# Shaping a nanobody against a tetratricopeptide repeat protein

The starting design is a nanobody whose three CDR loops rest against helices of a Chitinimonas tetratricopeptide repeat protein, with CDR3 making most of the contact.

Starting design: QVQLQESGGGLVQAGGSLRLSCAGSGRTFGILIMAWFRQAPGKEREFVSSITIRSGGTVYRDSVKGRFTIARDNAANAVYLQMNSLKPEDTAVYYCAALDYIDRDLYWGQGTQVTVSS

Target: MGPWPGAAAVGEPLSSDTIRLLTEIGFAAAGRGLMAEAETIFSGLALLRPEAAFPYIGLAITRLNAGQPDEAVRVLERDGLSRCPGNIEIRVFLGLALRLARRGSESDKILLAVLAEAADHDAARLARALLGSP

Folding the sequences together gives this model.
């Protein structure tokens, strides 16, 4: 899957091209260690699209790249699942963050629930892979 | 897409050492974690070790702790597995894997055979 789904520009009706570009820039910044920039972008996207999952996943990835898995767990639980209850992608990334935080039992419970609920979802492949590791 | 290439496998006597290498290519900036898995004949693939590419955090399967060391290069898209004090039980095909958060998937190499003779 390429860039996360896009939406409108800041202060305007949604522009899918602008949101897509900002999302791509955010993920590239996180991957290149530009953590403050990535956090600024995804925080802004969360304000623009508070019920979309990708900004919270982006914030979590930024924290994981910074070696802060407990902070990634907090973002996904407190912000992501509060705004997007039951979201499969957020739950899979929460499972990943929990493993990186050495909270494997919590991760297993979430990932097994994802597989029971949505085995055919694109993210289920990652859930299965994570359950094969500590 | 991300492509992975393992190297460094082979035949070694028990107690010996091998160093496996995994090089990633393609769109690598989305890689969060690189890992080693292994699969012995007739068994399921099992986790061996992983490293978080940006932060350097490592995880090891209990049975290899103290014997195996995972390390990354400065480009953060290649990893090595130093395997010391090898045992016949370590005999397996070793696979490199990369977790890419953009595609939300694990990418796999084709594997490299490690055989530890008694």
């Amino acid at each position: 899957m390429g860039p996360w789904p896009g939406a409108a520009a800041v202060g305007e009706p949604l522009s899918s091209d602008t949101i897509r570009l900002l999302t791509e820039i955010g993920f590239a910044a996180a991957g290149r260690g530009l953590m403050a920039e990535a956090e600024t972008i995804f925080s802004g996207l969360a304000l623009l699209r508070p019920e979309a999952a990708f900004p919270y996943i982006g914030l979590a990835i930024t924290r994981l790249n910074a070696g802060q898995p407990d902070e990634a767990v907090r973002v996904l639980e407190r912000d992501g699942l509060s705004r997007c209850p039951g979201n499969i992608e957020i739950r899979v990334f929460l499972g990943l963050a929990l493993r990186l935080a050495r909270r494997g039992s919590e991760s297993d419970k979430i990932l097994l629930a994802v597989l029971a609920e949505a085995a055919d979802h694109d993210a289920a492949r990652l859930a299965r892979a994570l359950l094969g590791s500590p | 897409q991300v492509q992975l290439q393992e190297s460094g496998g082979g035949l070694v006597q028990a107690g010996g050492s091998l160093r496996l290498s995994c090089a990633g290519s393609g769109r690598t900036f989305g890689i969060l974690i690189m890992a080693w898995f292994r699969q012995a004949p007739g068994k399921e693939r099992e986790f061996v070790s992983s490293i978080t590419i940006r932060s350097g955090g490592t995880v090891y399967r209990d049975s290899v702790k103290g014997r195996f060391t995972i390390a990354r290069d400065n480009a953060a898209n290649a990893v090595y597995l130093q395997m010391n004090s090898l045992k016949p039980e370590d005999t397996a095909v070793y696979y490199c894997a990369a977790l890419d958060y953009i595609d939300r998937d694990l990418y796999w190499g084709q594997g490299t055979q490690v055989t530890v003779s008694s």

All structures and outcomes here are computed predictions of interface quality, untested by experiment. Numbering is sequential along each chain rather than by antibody convention. Changed residues are the binder's, and those they touch are the target's. Each mutant is compared with its parent, the best design so far.

## 1. Positions 30, 54 and 101

What comes of changing glycine 30 to serine, arginine 54 to leucine and tyrosine 101 to phenylalanine? Gly30 has no steady contact, Arg54 touches Asn65, and Tyr101 lies against Phe27 and Ile61 while hydrogen-bonding to the Phe27 and Gly31 backbone.

The predicted effect is positive, and this mutant becomes the parent. Phe101 gives up the hydrogen bonds but keeps its neighbours, Leu54 adds Gly31, and Ser30 stays free. Nonpolar packing may suit this patch, though no change is isolated.

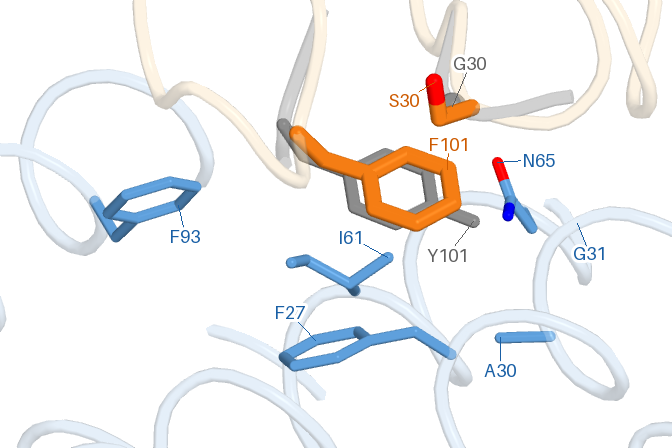
Tyrosine 101 to phenylalanine and glycine 30 to serine, old side chains gray and new orange, with target Phe27, Gly31 and Ile61 blue. The close-ups each come from a single predicted structure, whose polar contacts are dashed; only those that persist from model to model count as bonds in the text.

## 2. Position 101

How does phenylalanine 101 to tryptophan fare? Phe101 sits against Phe27, Gly31 and Ile61.

Its predicted effect is strongly negative. Trp101 meets the same residues, while binder Phe29 loses target Arg32. The larger ring probably fits this space poorly.

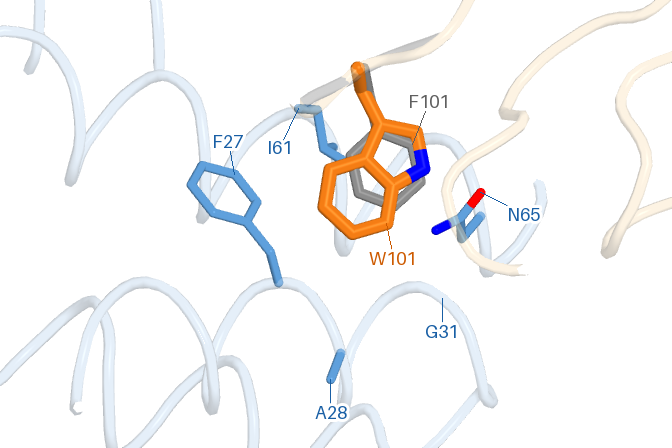
Phenylalanine 101 to tryptophan, with target Phe27, Gly31 and Ile61.

## 3. Positions 99, 104, 105 and 106

What about leucine 99 to isoleucine, arginine 104 to valine, aspartate 105 to glutamine and leucine 106 to valine? Leu99 touches Leu96 and Leu126, and Leu106 grazes Ala129. Arg104 rests on Phe93 and forms a salt bridge with Glu89, as Asp105 does with Arg125.

The prediction is sharply negative, with no reliable placement on the target. Removing both charges while reshaping two leucines may undermine CDR3.

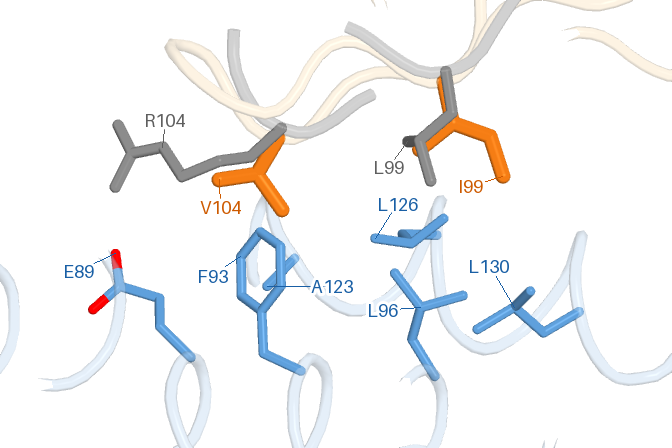
Arginine 104 to valine and leucine 99 to isoleucine, with target Glu89, Phe93 and Leu96.

## 4. Positions 29, 59 and 104

What follows from phenylalanine 29 to aspartate, valine 59 to leucine and arginine 104 to valine? Phe29 touches Ala28 and Arg32, Val59 meets Pro134, and Arg104 pairs with Glu89.

Together they have a large negative predicted effect. Asp29 only brushes Gly31, Leu59 reaches Leu100 and Arg102, and Val104 keeps Phe93 without the salt bridge. The losses presumably outweigh the new packing.

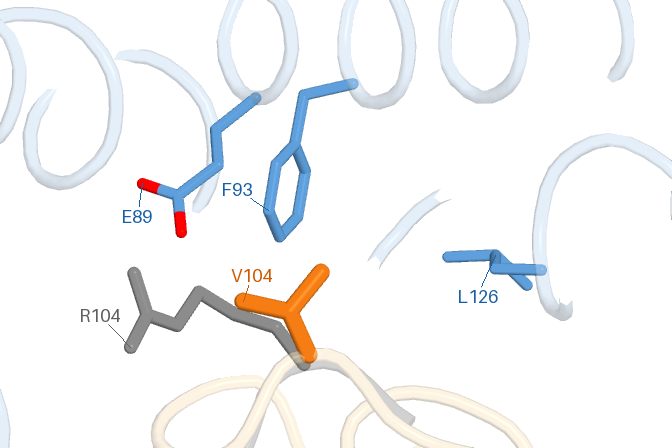
Arginine 104 to valine, with target Glu89 and Phe93.

## 5. Positions 29, 52, 101 and 104

How do phenylalanine 29 to glutamine, threonine 52 to aspartate, phenylalanine 101 to isoleucine and arginine 104 to tyrosine combine? The phenylalanines lie around target Phe27 and Ala28, Thr52 skims Leu100, and Arg104 engages Glu89 and Phe93.

The predicted effect is heavily negative, leaving the arrangement uncertain. Losing both phenylalanines and a salt bridge could be responsible.

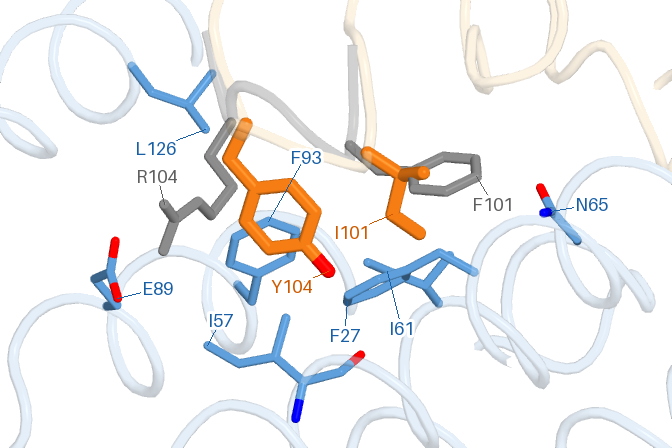
Arginine 104 to tyrosine and phenylalanine 101 to isoleucine, overlaid on the parent's pose, with target Phe27 and Glu89.

## 6. Positions 99, 101 and 105

What happens with leucine 99 to tyrosine, phenylalanine 101 to tryptophan and aspartate 105 to glutamate? Leu99 contacts Leu96 and Leu126, Phe101 occupies the Phe27 patch, and Asp105 pairs with Arg125.

A strongly negative effect is predicted, and no dependable complex emerges. All three side chains grow, suggesting crowding, and the tryptophan is already costly alone.

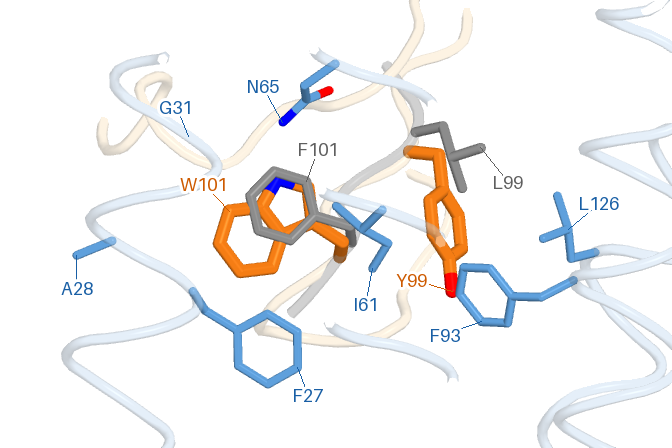
Phenylalanine 101 to tryptophan and leucine 99 to tyrosine, with target Phe27, Ile61 and Leu126.

## 7. Positions 29, 55, 57 and 106

Where do phenylalanine 29 to serine, serine 55 to asparagine, glycine 57 to asparagine and leucine 106 to phenylalanine lead? Phe29 touches Ala28 and Arg32, Ser55 skims Leu64 through Gly67, Gly57 has no steady partner, and Leu106 grazes Ala129.

The predicted effect is positive, making this the parent. Phe106 spreads across Leu126, Ala129 and Leu130. Asn57 hydrogen-bonds to Arg102 and the Leu100 backbone, and Asn55 to the Leu64 and Asn65 backbone. Binder Thr58 gains a backbone hydrogen bond to Arg102, while Ser29 merely brushes Gly31. Either fuller hydrophobic packing or the CDR2 bonds could explain the gain.

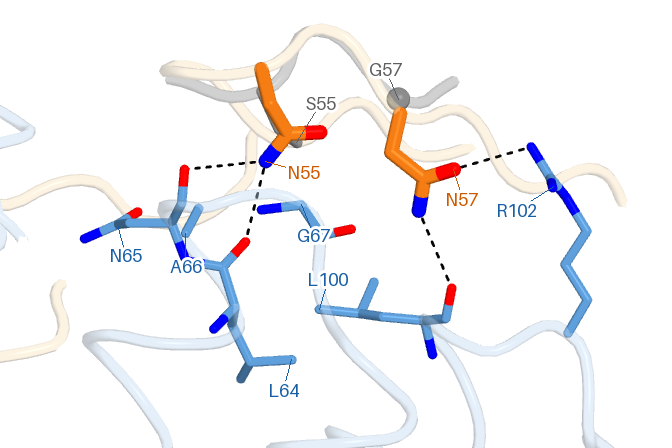
Serine 55 to asparagine and glycine 57 to asparagine, with target Leu64, Asn65, Leu100 and Arg102.

## 8. Position 106

What does phenylalanine 106 to serine do? The ring covers Leu126, Ala129 and Leu130.

The effect is predicted to be severely negative, and the nanobody cannot be placed with confidence. Small, polar serine likely leaves this hydrophobic patch uncovered.

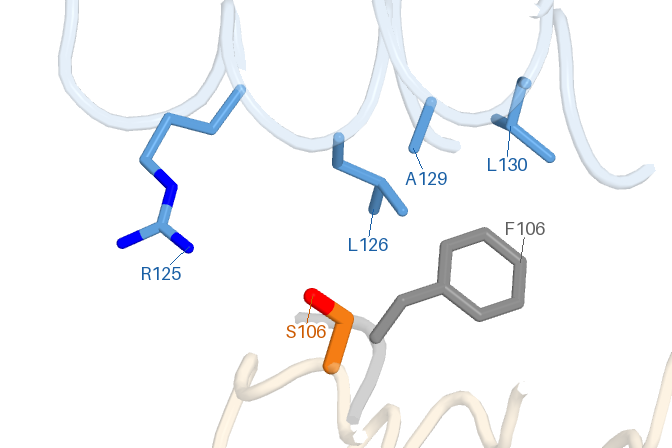
Phenylalanine 106 to serine, overlaid on the parent's pose, with target Leu126, Ala129 and Leu130.

## 9. Position 55

What about asparagine 55 to serine? Asn55 hydrogen-bonds to the Leu64 and Asn65 backbone and touches Gly67.

This reversal has a positive predicted effect and is carried forward. Ser55 only skims that stretch, so the contacts do not explain the gain. The asparagine's bonds appear dispensable.

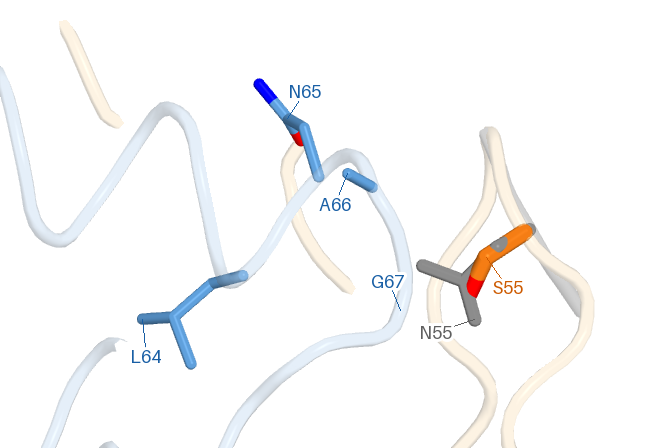
Asparagine 55 to serine, with target Leu64 through Gly67.

## 10. Positions 50, 101 and 104

How do serine 50 to tyrosine, phenylalanine 101 to proline and arginine 104 to glutamate fare? Ser50 grazes Leu100, Phe101 meets Phe27, Gly31 and Ile61, and Arg104 pairs with Glu89.

The predicted effect is about neutral, so the parent stays. Tyr50 rests on Leu100, Pro101 retains Phe27 and Ile61, and Glu104 keeps Phe93 but sits near like-charged Glu89. New packing may offset that repulsion and the loss of CDR2 hydrogen bonds.

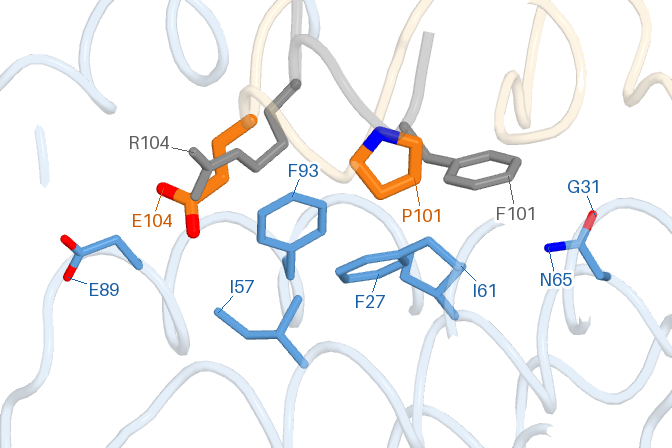
Arginine 104 to glutamate and phenylalanine 101 to proline, with target Phe27, Glu89 and Phe93.

## 11. Positions 54, 58 and 59

What results from leucine 54 to arginine, threonine 58 to isoleucine and valine 59 to leucine? Leu54 touches Gly31 and Asn65, Thr58 bonds to Arg102, and Val59 meets Leu100 and Arg102.

The prediction is essentially unchanged, and the parent remains. Arg54 hydrogen-bonds to the Gly31 backbone, Ile58 preserves the backbone bond, and Leu59 adds Arg99. Hydrophobic contacts lost elsewhere may cancel these gains.

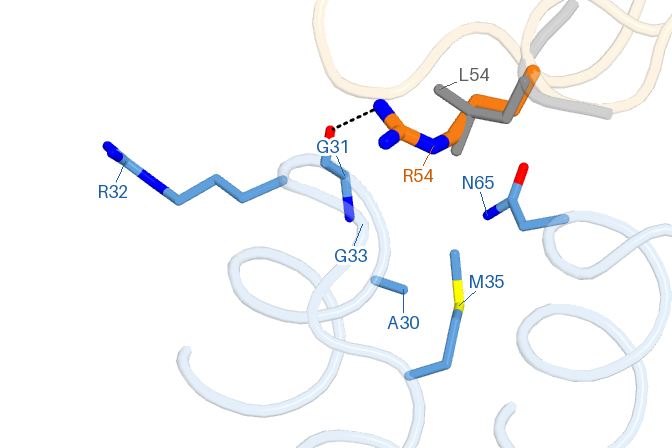
Leucine 54 to arginine, with target Gly31, Arg32 and Asn65.

## 12. Position 59

How does valine 59 to methionine turn out? Val59 lies against Leu100 and Arg102.

Here the predicted effect is negative. Met59 keeps Arg102 but loses Leu100, which branched valine and leucine seem better shaped to meet.

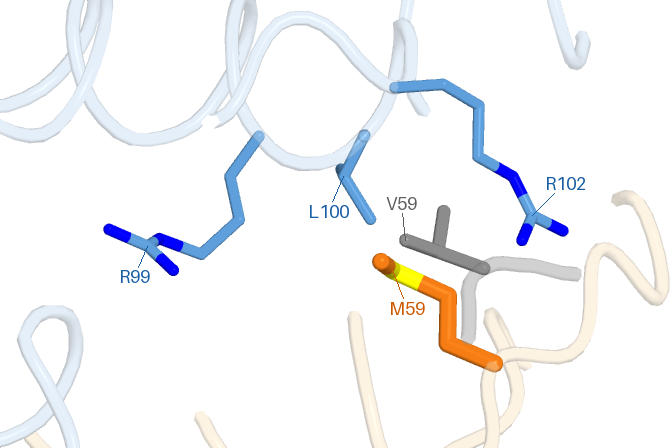
Valine 59 to methionine, with target Leu100 and Arg102.

## 13. Position 54

What does leucine 54 to glutamine bring? Leu54 rests on Gly31 and Asn65.

A roughly neutral effect is predicted, and leucine stays. Gln54 hydrogen-bonds to Asn65 and the backbone of Ala30, Gly31 and Gly33. These bonds may only repay the cost of shedding water.

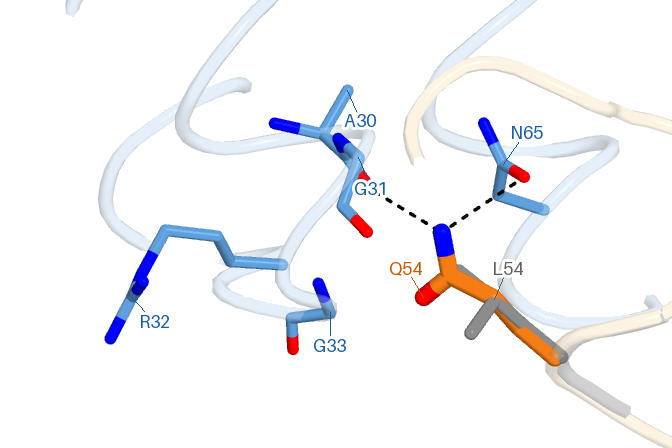
Leucine 54 to glutamine, with target Ala30, Gly31, Gly33 and Asn65.

## 14. Position 33

What of isoleucine 33 to phenylalanine? Ile33 contacts Leu100.

The predicted effect comes out negative, although Phe33 reaches both Leu96 and Leu100. The contacts offer no explanation; the ring may be too bulky.

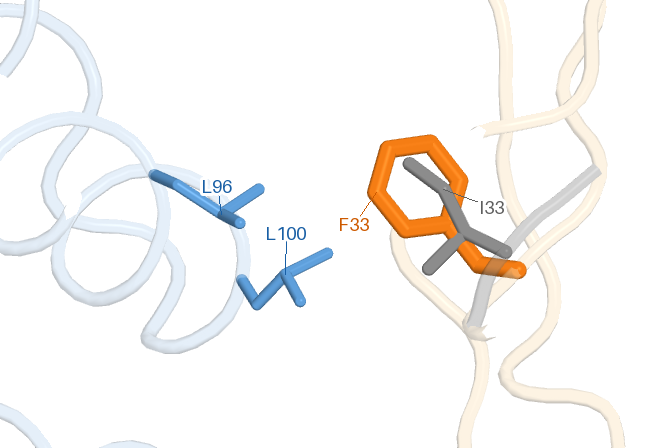
Isoleucine 33 to phenylalanine, with target Leu96 and Leu100.

## 15. Positions 32, 50, 54 and 104

How do leucine 32 to phenylalanine, serine 50 to threonine, leucine 54 to tyrosine and arginine 104 to aspartate combine? Leu32 touches Leu64 and Asn65, Ser50 grazes Leu100, Leu54 meets Gly31 and Asn65, and Arg104 pairs with Glu89.

Their predicted effect is strongly negative, with no trustworthy pose. Bulky rings near Asn65 and an acid near Glu89 are plausible causes.

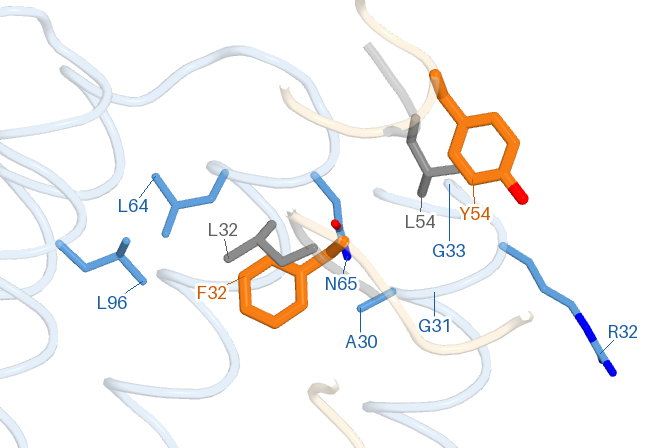
Leucine 54 to tyrosine and leucine 32 to phenylalanine, overlaid on the parent's pose, with target Gly31, Leu64 and Asn65.

## 16. Positions 32, 50, 99 and 104

What follows from leucine 32 to tyrosine, serine 50 to methionine, leucine 99 to tyrosine and arginine 104 to valine? The old residues' partners include Leu64, Leu100 (lightly), Leu96 and Glu89, respectively.

A large negative effect is predicted, and the placement is unresolved. The tyrosines may crowd sites that fit leucine, though the cause cannot be separated.

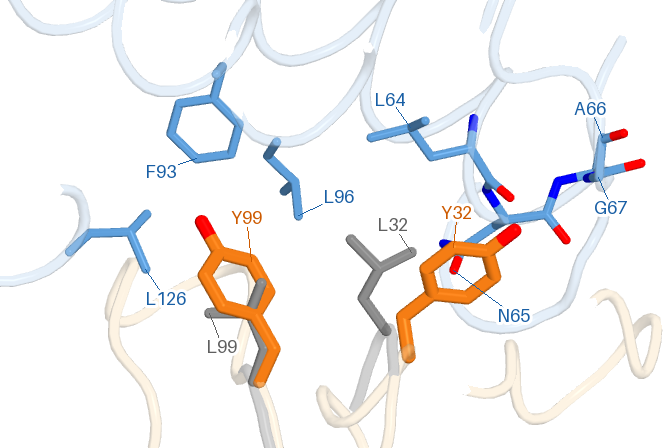
Leucine 32 to tyrosine and leucine 99 to tyrosine, overlaid on the parent's pose, with target Leu64, Leu96 and Leu126.

## What does this target want?

The best design is mutant 9, predicted to be far better than the start. It carries Ser29, Ser30, Leu54, Asn57, Phe101 and Phe106.

Its sequence: QVQLQESGGGLVQAGGSLRLSCAGSGRTSSILIMAWFRQAPGKEREFVSSITILSGNTVYRDSVKGRFTIARDNAANAVYLQMNSLKPEDTAVYYCAALDFIDRDFYWGQGTQVTVSS

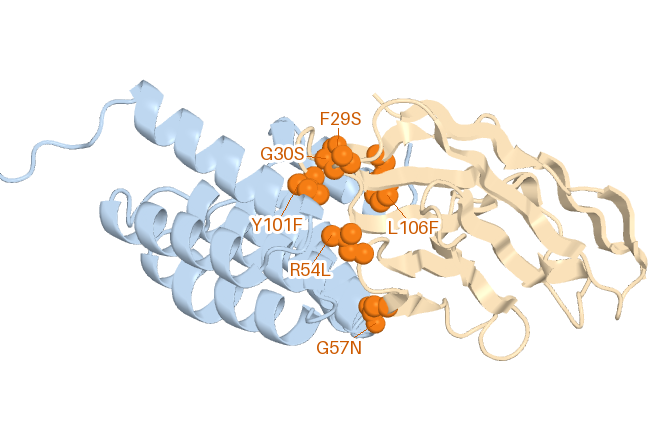
The final complex, target pale blue and binder pale orange, with side chains that differ from the start as orange spheres.

The predictions favor a hydrophobic CDR3: Phe106 over target Leu126, Ala129 and Leu130, Leu99 against target Leu96, and Phe101 with Ile102 at target Phe27. Binder Arg104 and Asp105 add salt bridges to Glu89 and Arg125, although one combination loses the first without net cost. Elsewhere they favor aliphatic side chains at binder positions 32, 33 and 59, alongside CDR2 hydrogen bonds to target Leu100 and Arg102. Position 54 accepts leucine or glutamine.

They argue against tryptophan at 101, serine at 106, phenylalanine at 33, methionine at 59 and asparagine at 55. Extra bulk or extra hydrogen bonds do not by themselves improve the predicted interface.